User: The target is a hemerythrin domain-containing protein from Candidatus Rokubacteria bacterium.

Target sequence: MKATDLLKKQHKEVKSLFKKIEKTENGRARRQLLDEIATALHGHTVIEEEMFYPAVRGLETQKAEEMVLEAFEEHHVVKLVLAELPKVNTEDDRFEAKMTVLSELVEHHADEEEKEMFKLAQKLGKDELESLGEQMQERFEAVRSQSRQAA

Starting minibinder: QPTAEERARRRRRAARMARFFIEIARRMMNRFARRMKNGGNEEEDARELREDFQIVIQAAAEYMREIAR

In silico complex, binder last:
Amino acid sequence: MKATDLLKKQHKEVKSLFKKIEKTENGRARRQLLDEIATALHGHTVIEEEMFYPAVRGLETQKAEEMVLEAFEEHHVVKLVLAELPKVNTEDDRFEAKMTVLSELVEHHADEEEKEMFKLAQKLGKDELESLGEQMQERFEAVRSQSRQAA
Amino acid sequence: QPTAEERARRRRRAARMARFFIEIARRMMNRFARRMKNGGNEEEDARELREDFQIVIQAAAEYMREIAR
Repeated sequence: MKATDLLKKQHKEVKSLFKKIEKTENGRARRQLLDEIATALHGHTVIEEEMFYPAVRGLETQKAEEMVLEAFEEHHVVKLVLAELPKVNTEDDRFEAKMTVLSELVEHHADEEEKEMFKLAQKLGKDELESLGEQMQERFEAVRSQSRQAA
Repeated sequence: QPTAEERARRRRRAARMARFFIEIARRMMNRFARRMKNGGNEEEDARELREDFQIVIQAAAEYMREIAR
């Protein structure tokens, strides 16, 4: 699976989790879904920052450099909002507001990557993208296993 | 003192992040507009939008404080 296909699949999965928590009223179930979202976002951002973004930056164009820098900044804002959610009761109106904002941040970030960065990443070539995707999949699973053990 | 290159880089970062937060605001306004079109509760939806904007403003302010260091 190409790196861009893997990331697109993960974007879709996270968007689905946001929709699911929006429709979930039970506080314990909402907390569990938040934990799933946080785990998915953590593994997703780790493989992007450690593996995918450096590969795109390796194209050595001004456009690639600017896109990667912007993506890191957007990750920073996502992390700031995500870090606030464990501190807030799931029944609090502020929880609802923070979840809505988090979903908008993540979905905008994901949409922009698929629109621009993933198209630029095709310049790496099919073989490179598939090799990178396999390594990213392995790393994602390792990060996910670490998150489960820490729980 | 920052160099001309460093100042230009900071301006580009600020411009990129301004665009990012503007797009987030646009998405939130579009969501509100869709709810009104589909028969939403105007007072409740307006209150939710105000709370959402406060969160975005807080995130933007925190981000700006961190990059100022």

Expert: All structures here are computed, and every verdict on binding is a prediction from a modelled interface, not a measurement.

User: The first step makes two replacements in the binder, E23D and E66A. E23 rests on the target's H108, and E66 hydrogen-bonds to its H76. True or false: binding weakens.

Expert: True, it is predicted to bind less well, so the start remains the parent sequence. No reliable pose emerges. The shorter side chains may fall short of the histidines, though their effects can't be separated.

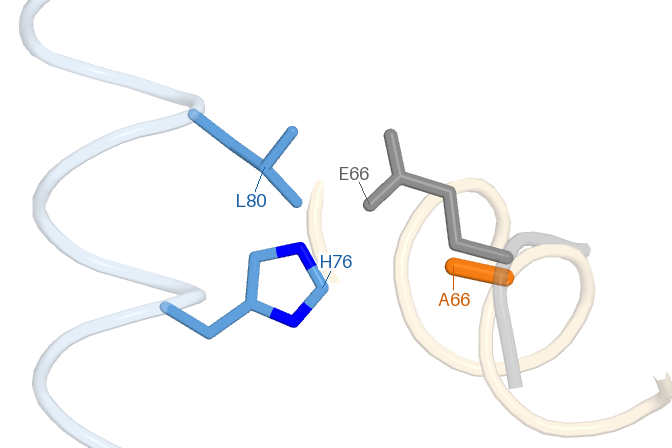
E66A near the target's H76 and L80, with the old side chain gray, the new one orange and target residues blue. In every panel, a dashed line is a polar contact in that particular model; the text follows the consensus of the predictions, so the two can differ.

User: R27 forms salt bridges with the target's E104, E107 and D111, and E62 lies against its L80. Should R27K with E62D bind worse?

Expert: Yes, predicted binding is worse, and the placement is uncertain. Both charges are preserved, so reach or shape probably matters: lysine cannot span several carboxylates as readily as arginine.

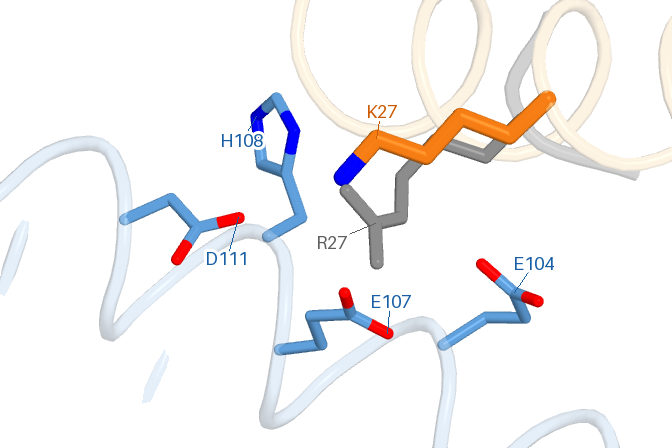
R27K beside the target's E104, E107, H108 and D111.

User: F20 sits among the target's E74, V77, L105 and H108, and E23 also touches that histidine. State whether F20Y with E23P is favourable.

Expert: Strongly unfavourable in the prediction, with no dependable pose. Proline likely disrupts the first helix, obscuring any effect of the tyrosine.

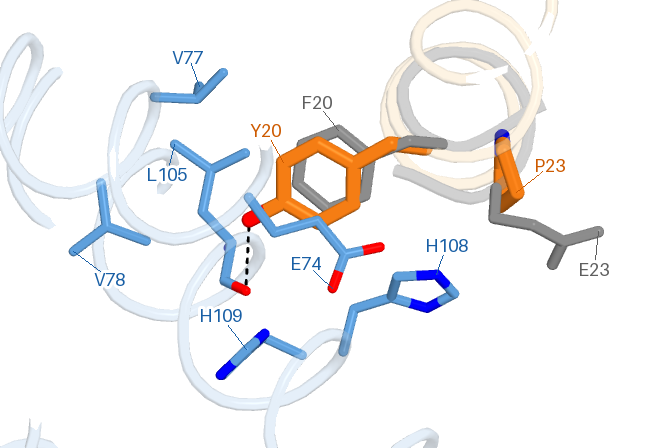
F20Y and E23P facing the target's E74, V77, L105 and H108.

User: F21 leans on the target's V77. Could F21Y give a tighter hold?

Expert: No, a much looser hold is predicted, without a settled pose. The added hydroxyl may land in nonpolar surroundings with no partner.

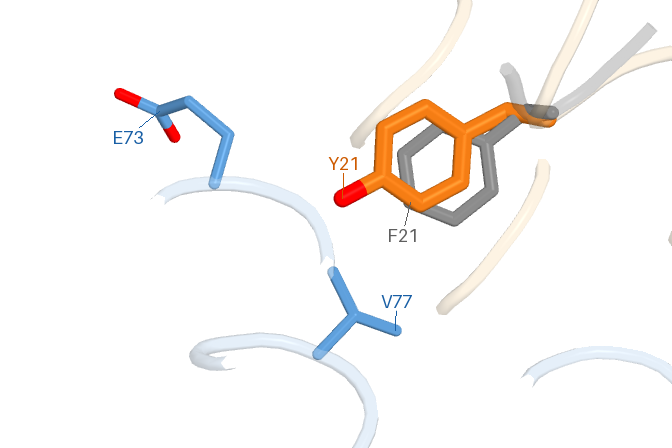
F21Y near the target's E73 and V77.

User: Take F20W alone, where F20 contacts the target's V77, L105 and their neighbours. True or false: it binds less well than the parent sequence.

Expert: True, by prediction. The model can't place it confidently, perhaps because the larger ring crowds the site.

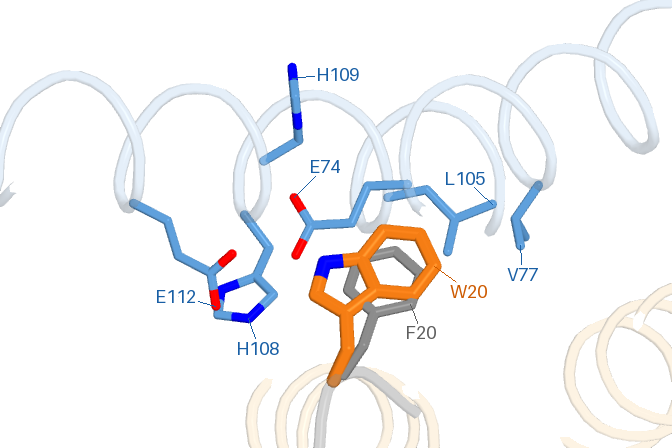
F20W among the target's E74, V77, L105 and H108.

User: F20E replaces the same ring, which also touches the target's E74. In deciding what to keep, should we expect worse binding?

Expert: Yes, far worse is expected, with no trustworthy pose. Glutamate presumably gives up nonpolar packing while bringing a like charge toward E74.

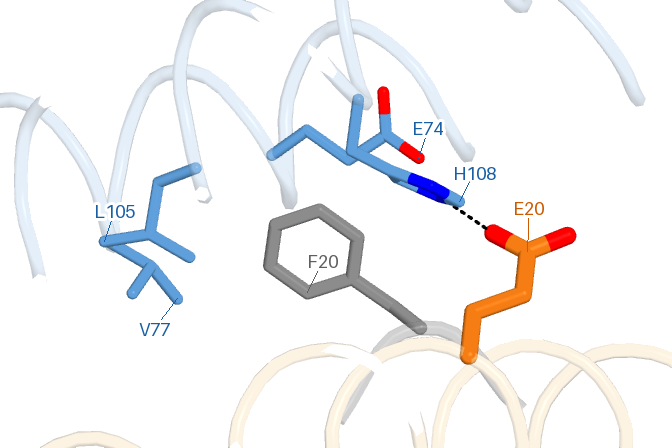
F20E beside the target's E74, V77, L105 and H108.

User: E23 meets the target's H108, and V56 its V101. Is E23W with V56P favourable or unfavourable?

Expert: Predicted to be very unfavourable, and no clear binding mode appears. Proline probably distorts the second helix, so this says little about tryptophan.

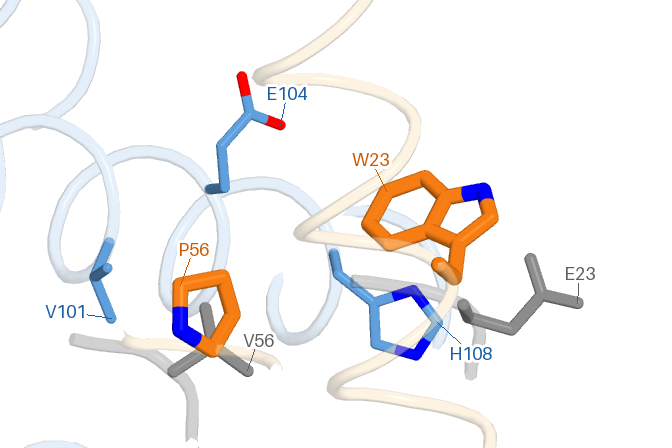
E23W and V56P opposite the target's V101, E104 and H108.

User: E62 lies against the target's L80. Could E62R tighten the hold?

Expert: Yes, the predicted hold is tighter, and this becomes the parent sequence. R62 keeps the L80 contact and adds a salt bridge to the target's E84. Arginine seems to suit both, with a long hydrocarbon stem and a positive tip.

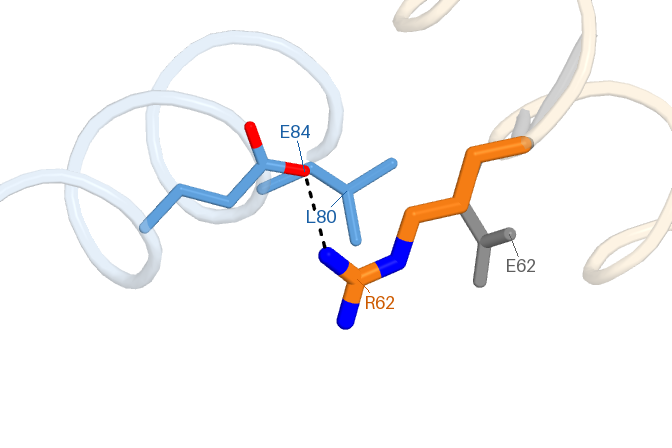
E62R next to the target's L80 and E84.

User: F21 touches the target's V77, and I24 its E104, L105 and H108. True or false: F21E with I24R weakens binding.

Expert: True, predicted binding falls sharply and the pose is unresolved. Two charges likely fit poorly in the nonpolar centre of the interface.

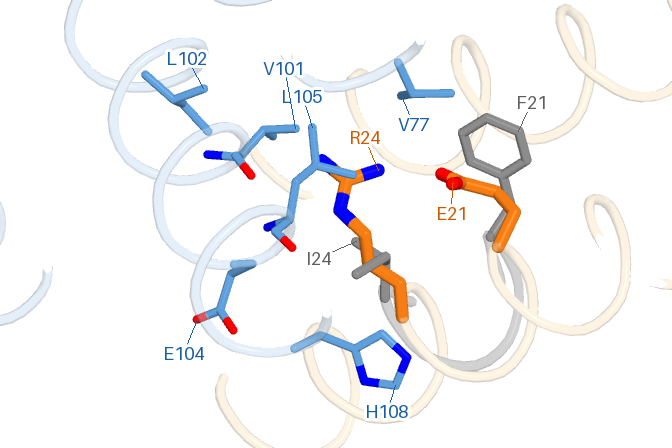
I24R and F21E laid onto the earlier design's pose, near the target's V77, E104, L105 and H108.

User: R47 pairs with the target's D93, while R62 meets its L80 and E84. Should R47S with R62F bind worse than the parent sequence?

Expert: Yes, much worse in the prediction, with no convincing pose. Neither new residue can form a salt bridge, which plausibly explains it.

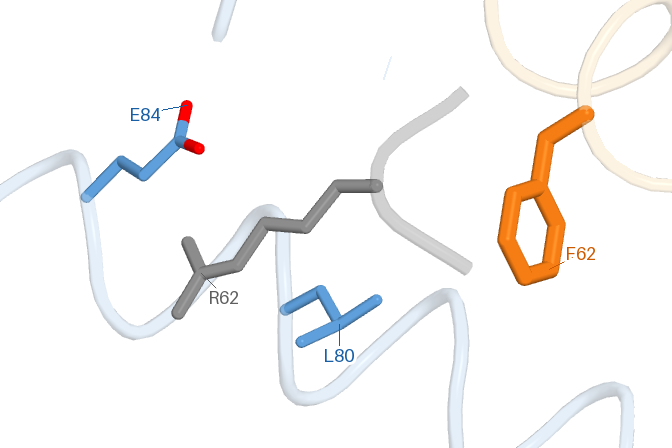
R62F laid onto the earlier design's pose, by the target's L80 and E84.

User: I22 has no steady target contact, and D52 rests on the target's T100. State whether I22A with D52A is favourable.

Expert: Favourable, as predicted, and both carry forward. A22 still makes no steady contact, and A52 grazes the target's A97 and V101. The binder's R31 now touches the target's T100, hydrogen-bonds to S103 and pairs with E104. Removing the aspartate may free R31 and ease repulsion, but neither replacement is tested alone.

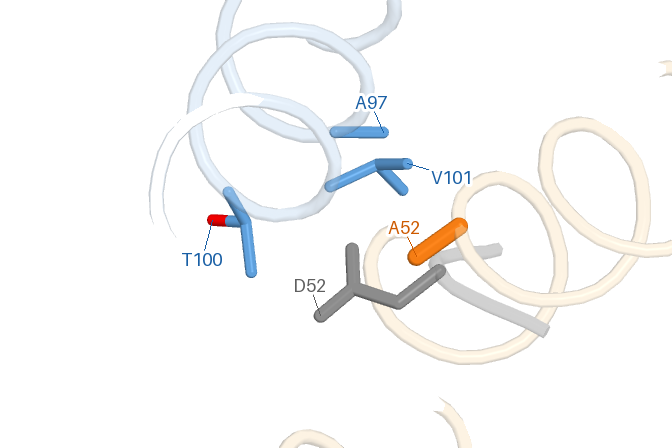
D52A facing the target's A97, T100 and V101.

User: M17 lies along the target's E73 and E74, and F20 against its V77 and L105. Could M17N with F20Q grip more tightly?

Expert: No, the modelled grip is far looser and the pose doubtful. Polar amides probably can't replace that hydrophobic packing.

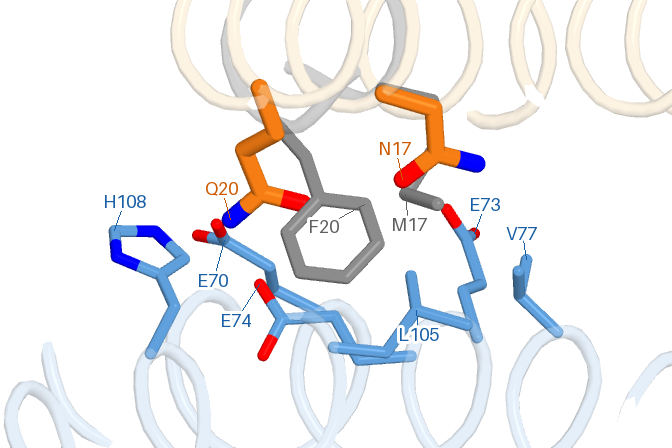
F20Q and M17N laid onto the earlier design's pose, near the target's E73, E74, V77 and L105.

User: R27 now bridges to the target's E104 and D111, and E66 hydrogen-bonds to its H76. True or false: R27Y with E66Q binds less well.

Expert: True, far less well by prediction. Y27 rests on the target's E104 and H108 without salt bridges, and Q66 only brushes H76. Losing the positive charge is a likely contributor.

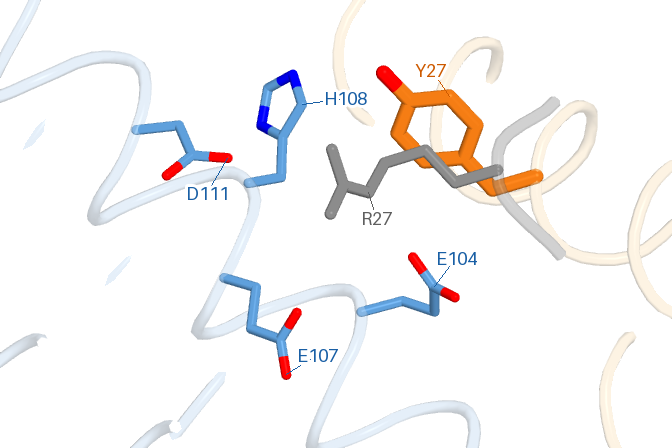
R27Y among the target's E104, E107, H108 and D111.

User: E48 touches the target's A97 and like-charged E96, and hydrogen-bonds to its T100. E66 bonds to its H76. Should E48H with E66T bind worse?

Expert: No, predicted binding is about the same, and the parent sequence stays. H48 lies against the target's D93 and E96, while T66 scarcely reaches H76. Reduced repulsion may offset the lost hydrogen bonds, or those bonds may matter little.

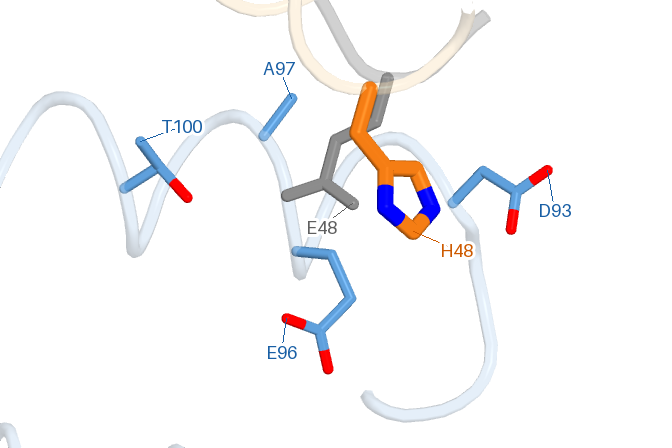
E48H near the target's D93, E96, A97 and T100.

User: R13 pairs with the target's E73, and I55 contacts its A97, K98 and V101. Is R13M with I55V favourable or unfavourable?

Expert: Predicted favourable, giving a new parent sequence. M13 spreads over the target's L69, E70 and E73, and V55 keeps the isoleucine's partners. The binder's R16 gains a salt bridge to the target's E70, though R35 loses one to its E22 and E48 loses packing. Methionine's broader contact may help, but the credit can't be divided.

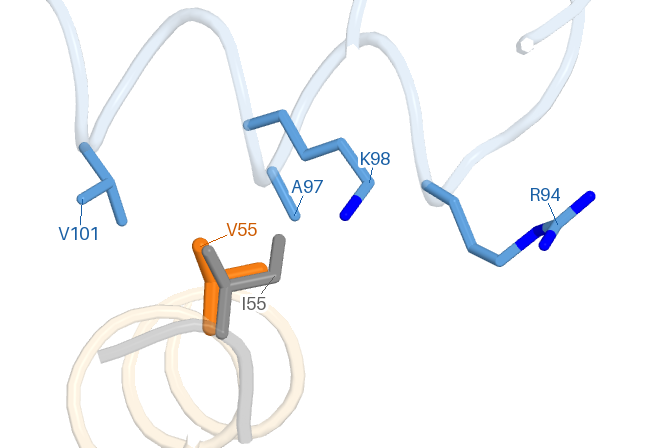
I55V against the target's R94, A97, K98 and V101.

User: R27 bridges to the target's E104, E107 and D111, and R62 to its E84. Could R27H with R62W give a tighter hold?

Expert: No, a looser one is predicted. H27 keeps just a hydrogen bond to E104, and W62 only packs against the target's L80. The binder's Y63 also loses its bond to the target's E73. The rings apparently can't make up for the salt bridges.

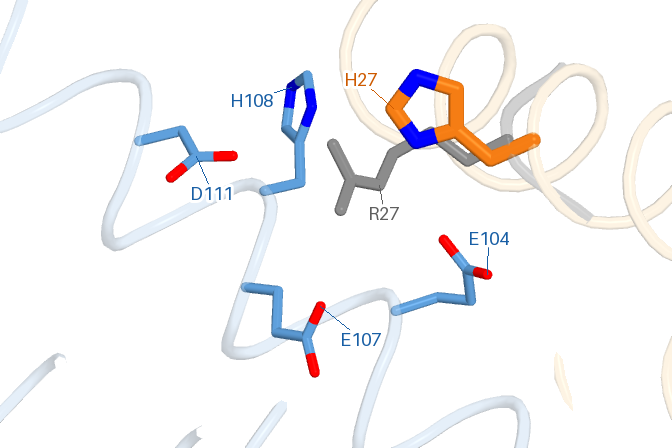
R27H beside the target's E104, E107, H108 and D111.

User: R16 pairs with the target's E66 and E70. Y63 hydrogen-bonds to its E73 and packs against H76 and V77. True or false: R16K with Y63H weakens binding.

Expert: False; it is predicted to bind better, and both enter the parent sequence. K16 rests on E70 without salt bridges. H63 keeps the tyrosine's contacts and adds a hydrogen bond to H76, which the binder's E66 now packs against too. The compact polar ring may fit better, although it isn't tested separately.

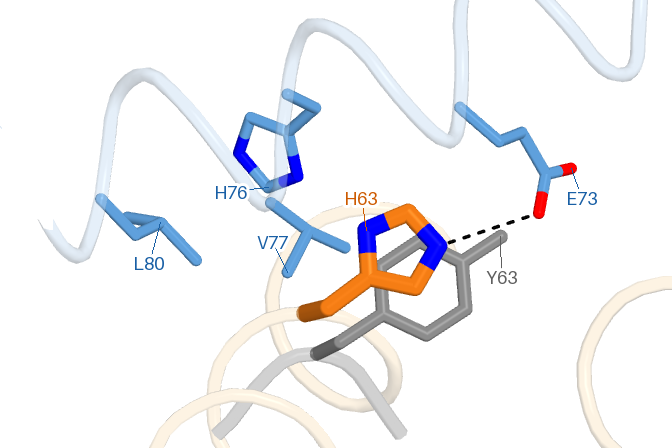
Y63H among the target's E73, H76, V77 and L80.

User: R47 pairs with the target's D93, and the binder's E66 bonds to the target's H76. Should R47L with E66I bind worse?

Expert: Yes, predicted binding is worse, so neither is kept. L47 hardly meets D93, and I66 touches H76 without a hydrogen bond. Since a variant with T66 holds level without that bond, the lost salt bridge may matter more.

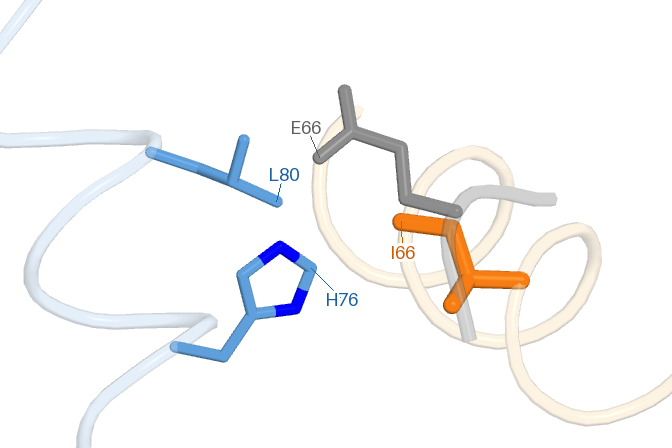
E66I near the target's H76 and L80.

User: Which design is best overall, and what does this target want?

Expert: The best carries R13M, R16K, I22A, D52A, I55V, E62R and Y63H. It is predicted to bind far better than the start, with a confidently modelled interface.

Final sequence: QPTAEERARRRRMAAKMARFFAEIARRMMNRFARRMKNGGNEEEDARELREAFQVVIQAAARHMREIAR

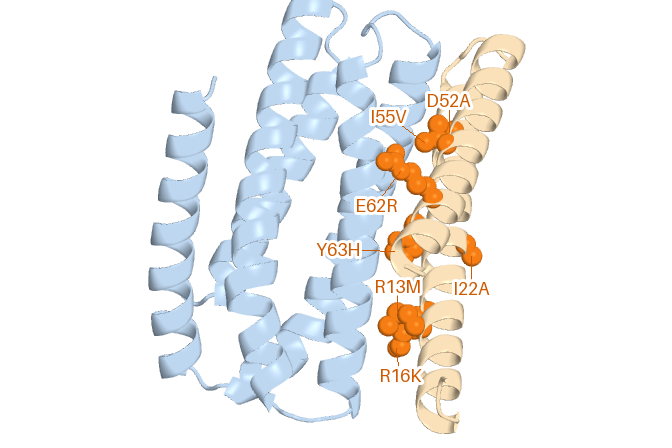
The final complex, with the target pale blue, the binder pale orange and side chains that differ from the start as orange spheres.

The predictions favor a nonpolar centre: the binder's F20, F21 and I24 over the target's V77 and L105, with small A52 and valines at 55 and 56 along its A97 to V101 stretch. Around that centre, they favor binder arginines facing target acids: R27 at E104, E107 and D111, R31 at E22 and E104, R47 at D93 and R62 at E84. The best design also has flexible, hydrophobic M13 near the target's L69, and hydrogen-bonding H63 at its E73 and H76.

The predictions disfavor enlarging the central phenylalanines or making that centre polar or charged. Prolines within the helices and replacements of R27, R47 or R62 also look best avoided, though that evidence comes from paired changes.